Student: The target is a Corynebacterium glutamine amidotransferase: MADNDLSTIVLRHVSFEDAGSWDDLLQPSYVDVGVDFPPGPLEADLLVVMGGPVNAEDGDYPYLADEIELIRSRHAAGRPVLGVCLGAQLLALALGGRVIPSAGPMQIGWSPVTLTDAGASGPLRALEDRPVLHWHGDRVELPVGAAAAAAGVQRLAYDDDTPVQAFRSNHALGLQFHPEIDPEAFEKWLIGHHTDLERYDVDVDGLRAQTAELAPRLVGPSRKMVVDWVRSVGLID

The starting minibinder has 68 residues: MSKEDEEEVKELFKKIKELRKKVKELKNKGLIFSDEFIELFKLLKKLIDRVVKIMGEEAIDLMIRAFK

In silico complex, binder last:
């Protein structure tokens, strides 16, 4: 899959929220948003948009609006996009949806998501009943109506805290959680997001211990999910 | 929606509310590997799927909003 036939660009907003356990699978070219020159909308076979600690519509980071337009143009051209956390929120905005604060505190920690029938029928079934890492304070509201239906907008997963944990639109996939988490790099997240941990009084030792247990078990299923999805959008056999 | 469907949905919402409390308690204690968590999580999904079959996908949004 990661061989010579597939080109992948990963948009990265902070150095430690990279492609994670997908990195050697996808062998991406990284673009550091706000620093590097952005790609064109038709560039690369696959565009992957990672997470980050900023709000999707934060005016202090005006390049996020350009990123949303890039994603919109790419999606309109039928080119595959995979968005993770912030990347899923930027994708939802590009599709005409909304991003709003979650009702409660940030969702931080490990728990499974519930797949809809549509989710269980596709690549996300590799993650069924398996805890995934959550780390987000906002949530997606998907667009509705005839245009959304024509674009194949569909919820694939939810949980008790978050009504849209995963969604698709034609050749685009959005994941509000982090299936890409690299067990070897998790300490970077604890340091890099320390203010979230302090603000919400997270049991850091508990989270570290759970991640040491769960992240290695997630690597295989997460990589299978990505391969199955990449196949489903016609990029590999 | 039939009167029988409305009564079924009311009973399902009551059960779902109780199960969500138990699932959340187990999650907060770090017991997501436990047999009890796994069984309750699967039962919860089954009940939610039944409500979705009766009322459609917006039931998911309603239940999350109702249970905060």
């Amino acid at each position: 899959m990661a061989d010579n036939d597939l080109s992948t660009i990963v948009l990265r907003h902070v150095s430690f929220e990279d492609a994670g356990s997908w990195d050697d699978l996808l062998q991406p070219s990284y673009v550091d948003v706000g620093v590097d020159f952005p790609p064109g909308p038709l560039e690369a076979d696959l565009l992957v948009v990672m997470g980050g600690p900023v709000n999707a519509e934060d005016g202090d980071y005006p390049y996020l609006a350009d990123e949303i337009e890039l994603i919109r143009s790419r999606h309109a051209a039928g080119r595959p996009v995979l968005g993770v956390c912030l990347g899923a929120q930027l994708l939802a905005l590009a599709l005409g949806g909304r991003v709003i604060p979650s009702a409660g505190p940030m969702q931080i920690g490990w728990s499974p998501v519930t797949l809809t029938d549509a989710g269980a029928s596709g690549p996300l079934r590799a993650l069924e009943d398996r805890p995934v890492l959550h780390w987000h304070g906002d949530r997606v509201e998907l667009p509705v109506g005839a245009a959304a239906a024509a674009a194949g907008v569909q919820r694939l997963a939810y949980d008790d805290d978050t009504p849209v944990q995963a969604f698709r639109s034609n050749h685009a996939l959005g994941l509000q959680f982090h299936p890409e988490i690299d067990p070897e790099a998790f300490e970077k997240w604890l340091i890099g997001h320390h203010t979230d941990l302090e603000r919400y009084d997270v049991d850091v030792d508990g989270l570290r211990a759970q991640t040491a247990e769960l992240a290695p078990r997630l690597v295989g299923p997460s990589r299978k999910m990505v391969v199955d999805w990449v196949r489903s959008v016609g990029l590999i056999d | 929606m039939s009167k029988e469907d409305e009564e079924e949905v009311k009973e399902l919402f009551k059960k779902i509310k109780e199960l969500r409390k138990k699932v959340k308690e187990l999650k907060n204690k770090g017991l997501i590997f436990s047999d009890e968590f796994i069984e309750l999580f699967k039962l919860l999904k089954k009940l939610i799927d039944r409500v979705v079959k009766i009322m459609g996908e917006e039931a998911i949004d309603l239940m999350i909003r109702a249970f905060k």

Where do they meet?

Tutor: The binder's three helices and a loop face mainly target strands and loops. There the target offers nonpolar surfaces at Trp110, Pro112, Tyr158 and Pro163, and charges at Arg155, Asp160 and Asp161. Every structure and effect on binding here is computed rather than measured.

Student: Is Lys27Ala with Ile64Lys favourable for binding?

Tutor: No, it is predicted to be very unfavourable. Binder Lys27 originally touches target Ser111 and pairs with Asp161, while binder Ile64 rests against target Asp160 and Pro163. The mutant cannot be placed reliably, and the two effects cannot be separated here.

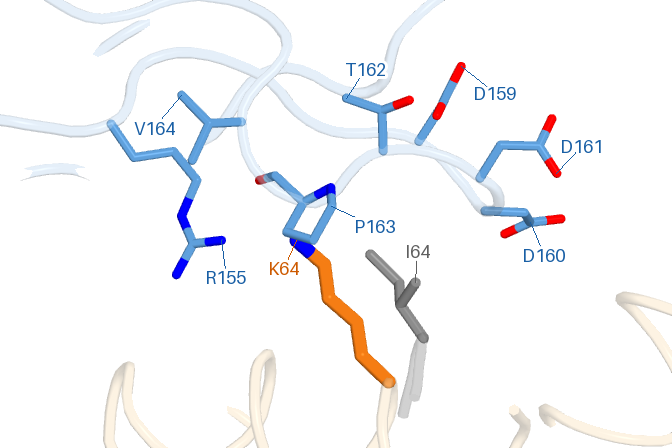
Ile64Lys near target Asp160 and Pro163, with the old side chain gray, the new one orange and target residues blue. The close-ups each come from a single predicted structure, whose polar contacts are dashed; the description keeps to bonds found in a majority of the models.

Student: Would Lys45Arg make the binder hold on more firmly?

Tutor: No, less firmly, by prediction. Lys45, in binder helix 2, touches target Thr114 and hydrogen-bonds to the Leu115 backbone. Arginine's broader tip may fit poorly there, but the mutant's placement is uncertain.

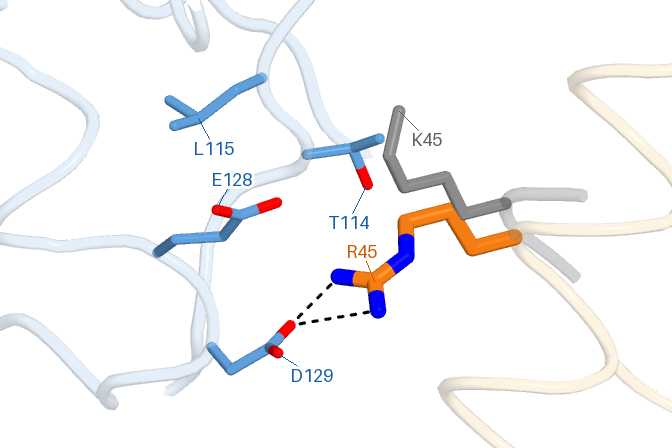
Lys45Arg near target Thr114 and Leu115.

Student: True or false: Asp49Phe costs some binding.

Tutor: True, predicted binding falls. Binder Asp49 lies near target Asp117, so removing its charge might seem helpful. No dependable bound arrangement emerges, and the contacts don't explain the loss.

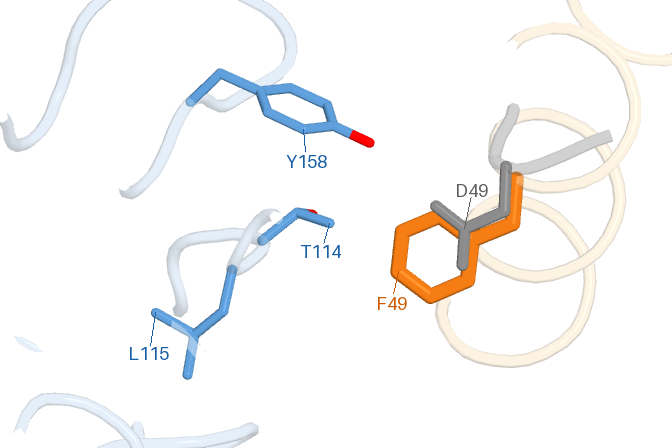
Asp49Phe near target Thr114, Leu115 and Tyr158.

Student: Does Ile64Lys alone leave affinity intact?

Tutor: No, predicted affinity drops sharply, with no convincing docking. This helix 3 change is therefore harmful even without Lys27Ala. Despite the nearby target Asp160, lysine probably replaces isoleucine's nonpolar packing against Pro163 poorly.

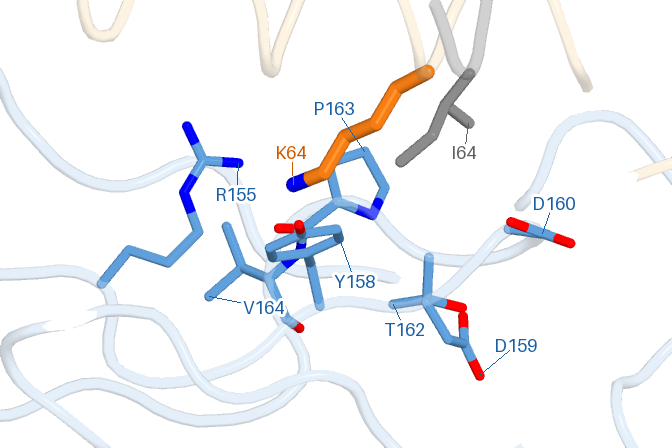
Ile64Lys near target Asp160, Thr162 and Pro163.

Student: Do Phe37Tyr and Glu57His make the association less stable?

Tutor: Yes, far less stable in the prediction, and its geometry is unresolved. Binder Phe37 originally lies against target Pro112, while binder Glu57 holds target Arg155 through a salt bridge and a backbone hydrogen bond. The added hydroxyl, the lost negative charge or both could be responsible.

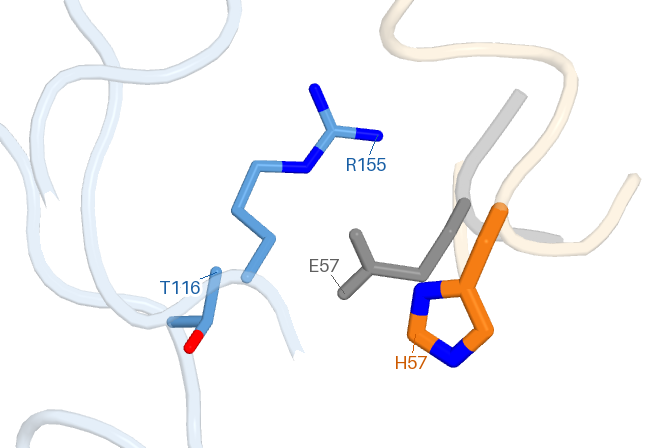
Glu57His near target Thr116 and Arg155.

Student: Is Ile60Lys a favourable change?

Tutor: No, it is computed to be strongly unfavourable. Ile60, in binder helix 3, nestles against target Arg155 and Tyr158. The mutant has no trustworthy placement, but lysine plausibly spoils that packing and repels the arginine.

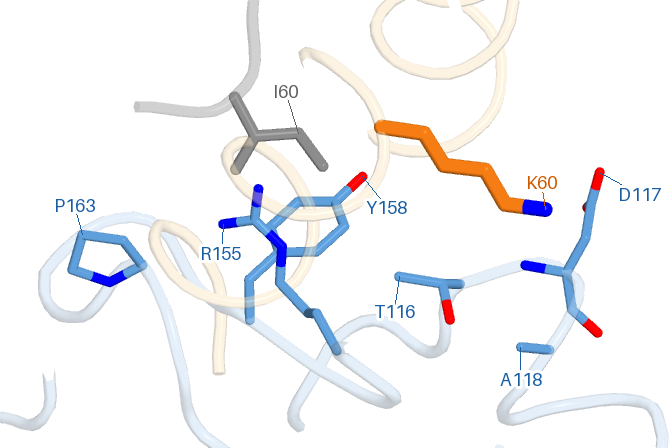
Ile60Lys near target Arg155 and Tyr158.

Student: With Lys27Arg and Lys45Arg, would the grip be firmer?

Tutor: No, the expected grip is weaker. Both charges remain, yet whether the contacts with target Asp161 and Thr114 survive is unclear. Lys45Arg already hurts alone, so Lys27Arg cannot be singled out.

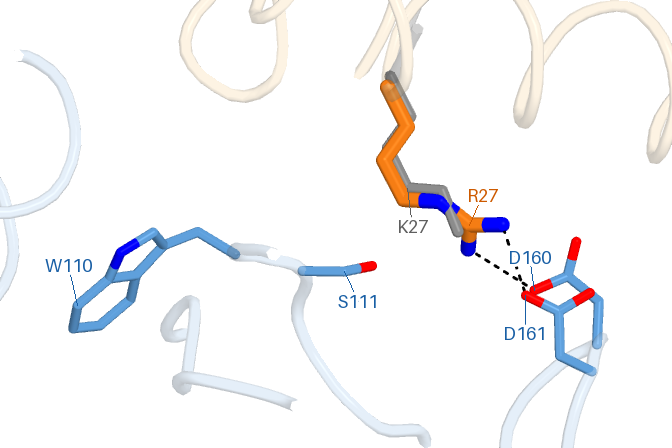
Lys27Arg near target Ser111 and Asp161.

Student: True or false: Leu44Tyr with Lys45Tyr sacrifices binding.

Tutor: True, the predicted loss is large. Binder Leu44 only grazes target Asp160, and its neighbour Lys45 meets target Thr114 and Leu115. Two bulky rings may crowd this face of helix 2, though no reliable structure confirms it.

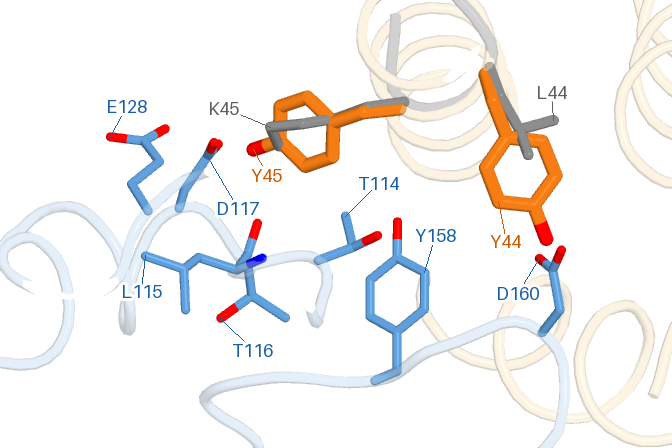
Leu44Tyr and Lys45Tyr near target Thr114, Tyr158 and Asp160.

Student: Do Phe33Asp and Leu44Lys leave the starting design's affinity unchanged?

Tutor: No, predicted affinity increases greatly, and this mutant becomes the incumbent. Binder Lys44 forms a salt bridge with target Asp160, which leucine hardly reaches. In the binder's loop, Asp33 trades packing against target Leu214 and Arg217 for a salt bridge to Arg217, albeit near the like charge of Glu213. Elsewhere, binder Ile32 gains contact with target Leu214, and binder Lys27 loses its bridge to target Asp161. The new charge pairs probably help, but neither change earns the credit alone.

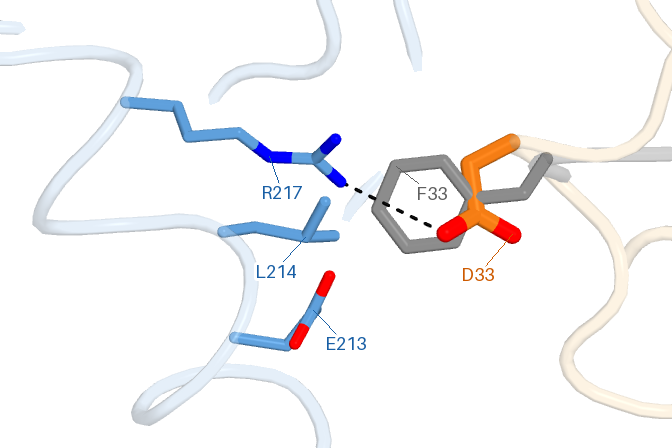
Phe33Asp near target Glu213, Leu214 and Arg217.

Student: Do Arg20Tyr and Lys42Asn destabilize the incumbent's association?

Tutor: Yes, the modelled association is less stable. Tyr20, in binder helix 1, still touches target Asp160 but loses arginine's salt bridge and hydrogen bond to that residue's backbone. Binder Asn42 only brushes target Asp129, where lysine packs. The return of binder Lys27's bridge does not compensate.

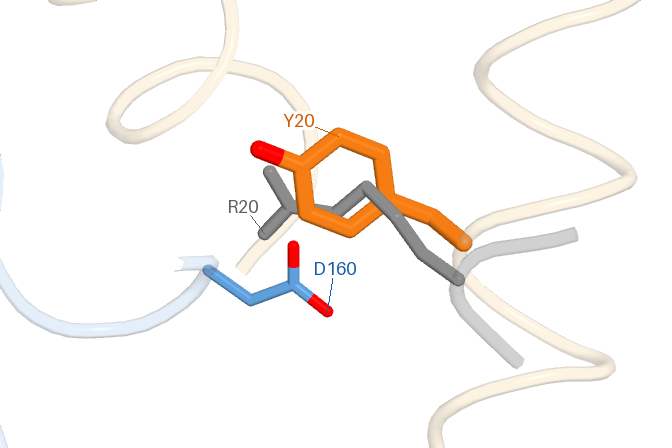
Arg20Tyr beside target Asp160.

Student: Is Ile60Lys favourable when paired with Asp61Asn?

Tutor: No, the pair is predicted to be highly unfavourable, leaving the binding geometry uncertain. It removes both the isoleucine that rests on target Arg155 and Tyr158 and an acid that pairs with Arg155. Making helix 3 more positive beside that arginine is a likely problem.

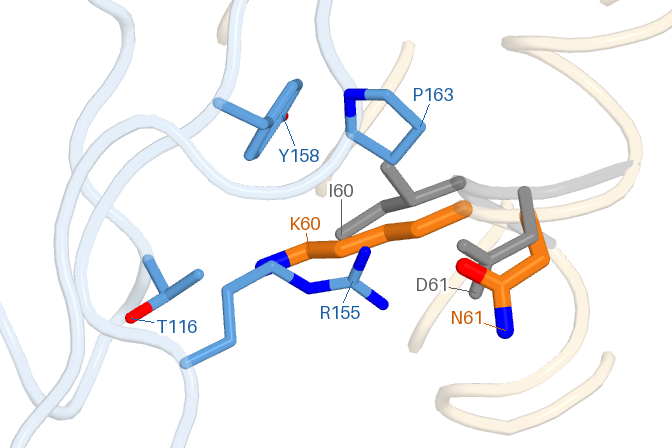
Ile60Lys and Asp61Asn near target Arg155 and Tyr158.

Student: Would Ile32Phe give a firmer hold?

Tutor: No, the predicted hold is about as firm, so Ile32 stays. In the binder's loop, the ring keeps isoleucine's contacts with target Trp110, Pro131 and Leu214, and adds Ser111 and Pro112. Touching more residues need not improve a design.

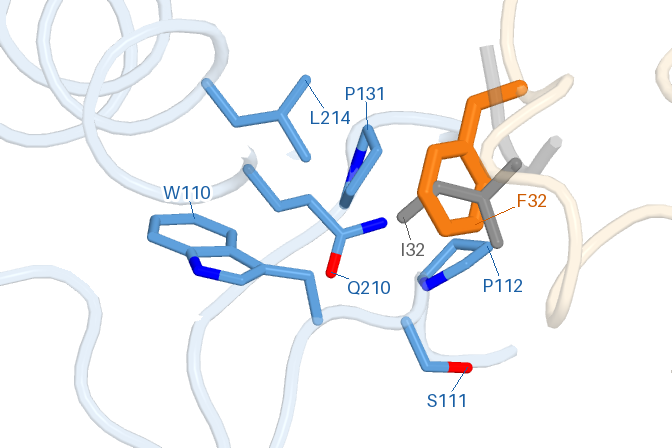
Ile32Phe near target Trp110, Pro112 and Pro131.

Student: True or false: Arg20Ile costs binding.

Tutor: False; predicted binding is retained, though the incumbent stays. Isoleucine packs against target Asp160 without arginine's salt bridge or hydrogen bond, so those bonds seem dispensable. The earlier loss with Arg20Tyr and Lys42Asn may instead reflect tyrosine's bulk or the change at binder position 42.

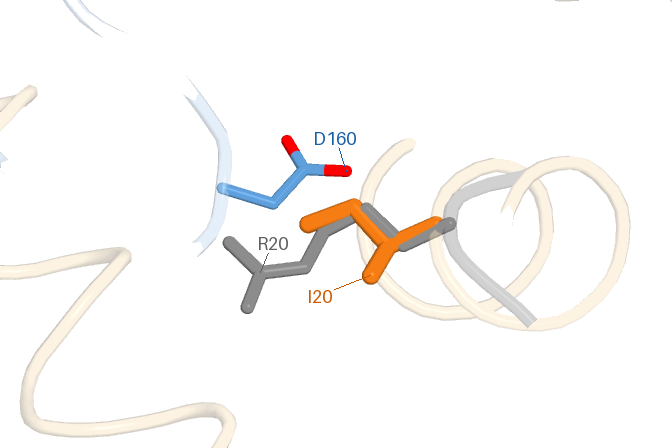
Arg20Ile beside target Asp160.

Student: Does Ile64Tyr leave affinity where it is?

Tutor: No, computed affinity rises, making this the incumbent. Binder Tyr64 keeps isoleucine's contact with target Pro163, adds packing against Arg139 and Asp161, and hydrogen-bonds to Arg139 and the Ala103 backbone. Unlike lysine, it offers a broad ring with an uncharged polar tip, which probably suits this mixed surface. Meanwhile binder Lys27 regains its bridge, binder Ile60 reaches target Pro163, and binder Ile32 leaves target Leu214.

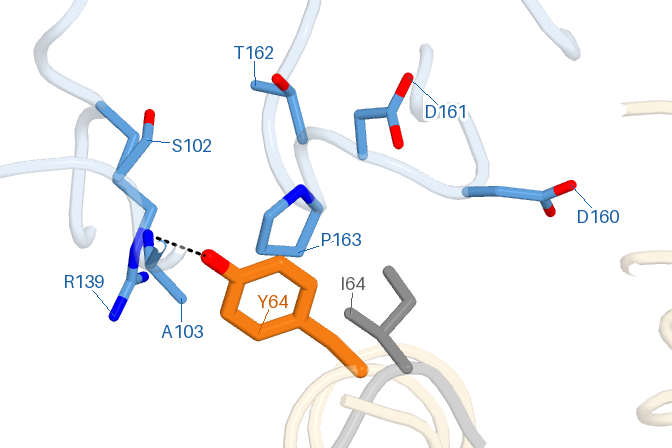
Ile64Tyr near target Ala103, Arg139 and Pro163.

Student: On this incumbent, does Lys45Arg make the association less stable?

Tutor: No, predicted stability is about the same, and lysine stays. Arginine keeps the contact with target Thr114 and adds a salt bridge to Glu128, without evident benefit. The same change harms the starting design, so its effect appears to depend on the surrounding interface.

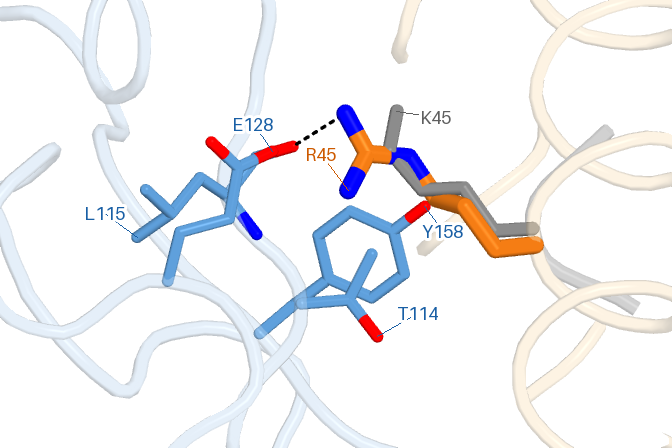
Lys45Arg near target Thr114 and Glu128.

Student: Is Glu57Asp favourable?

Tutor: It is predicted to be neutral and is not kept. The shorter acid preserves the salt bridge and backbone hydrogen bond with target Arg155, while binder Lys42 gains a bridge to target Asp129. Either side-chain length seems to serve.

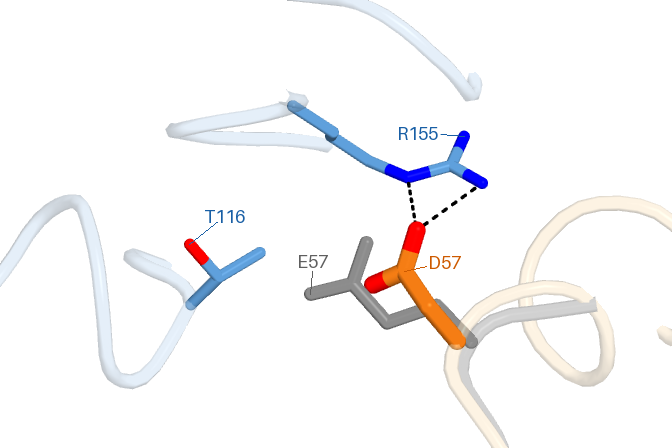
Glu57Asp near target Thr116 and Arg155.

Student: Which design is best overall?

Tutor: The one carrying Phe33Asp, Leu44Lys and Ile64Tyr, predicted to bind far better than the start and with a confidently modelled interface: MSKEDEEEVKELFKKIKELRKKVKELKNKGLIDSDEFIELFKLKKKLIDRVVKIMGEEAIDLMYRAFK

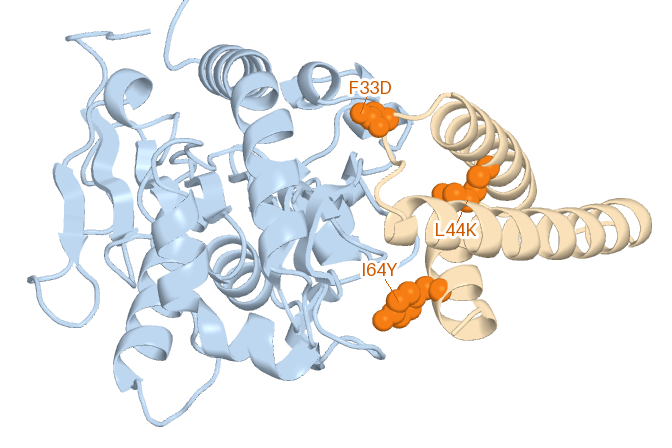
The whole complex, with the target pale blue, the binder pale orange and the side chains changed from the start as orange spheres.

Student: What does this target want from a binder?

Tutor: The predictions favour nonpolar packing flanked by complementary charges. Binder Ile32 covers target Trp110 and Pro131, binder Phe37 and Phe41 meet target Pro112, and binder Ile48 and Ile60 meet target Tyr158. At binder position 64, tyrosine is favoured, combining packing with hydrogen bonds.

Acids at binder positions 57 and 61 pair with target Arg155, while lysines at 44 and 27 pair with target Asp160 and Asp161. Lys44 is favoured together with Asp33, although the latter's bridge to target Arg217 is absent from the final model. Binder position 20 tolerates isoleucine, and 32 tolerates phenylalanine.

The predictions argue against lysine at binder positions 60 or 64, phenylalanine at 49, and paired tyrosines at 44 and 45. Removing the acids that face target Arg155 also looks risky, though that evidence comes only from combined changes.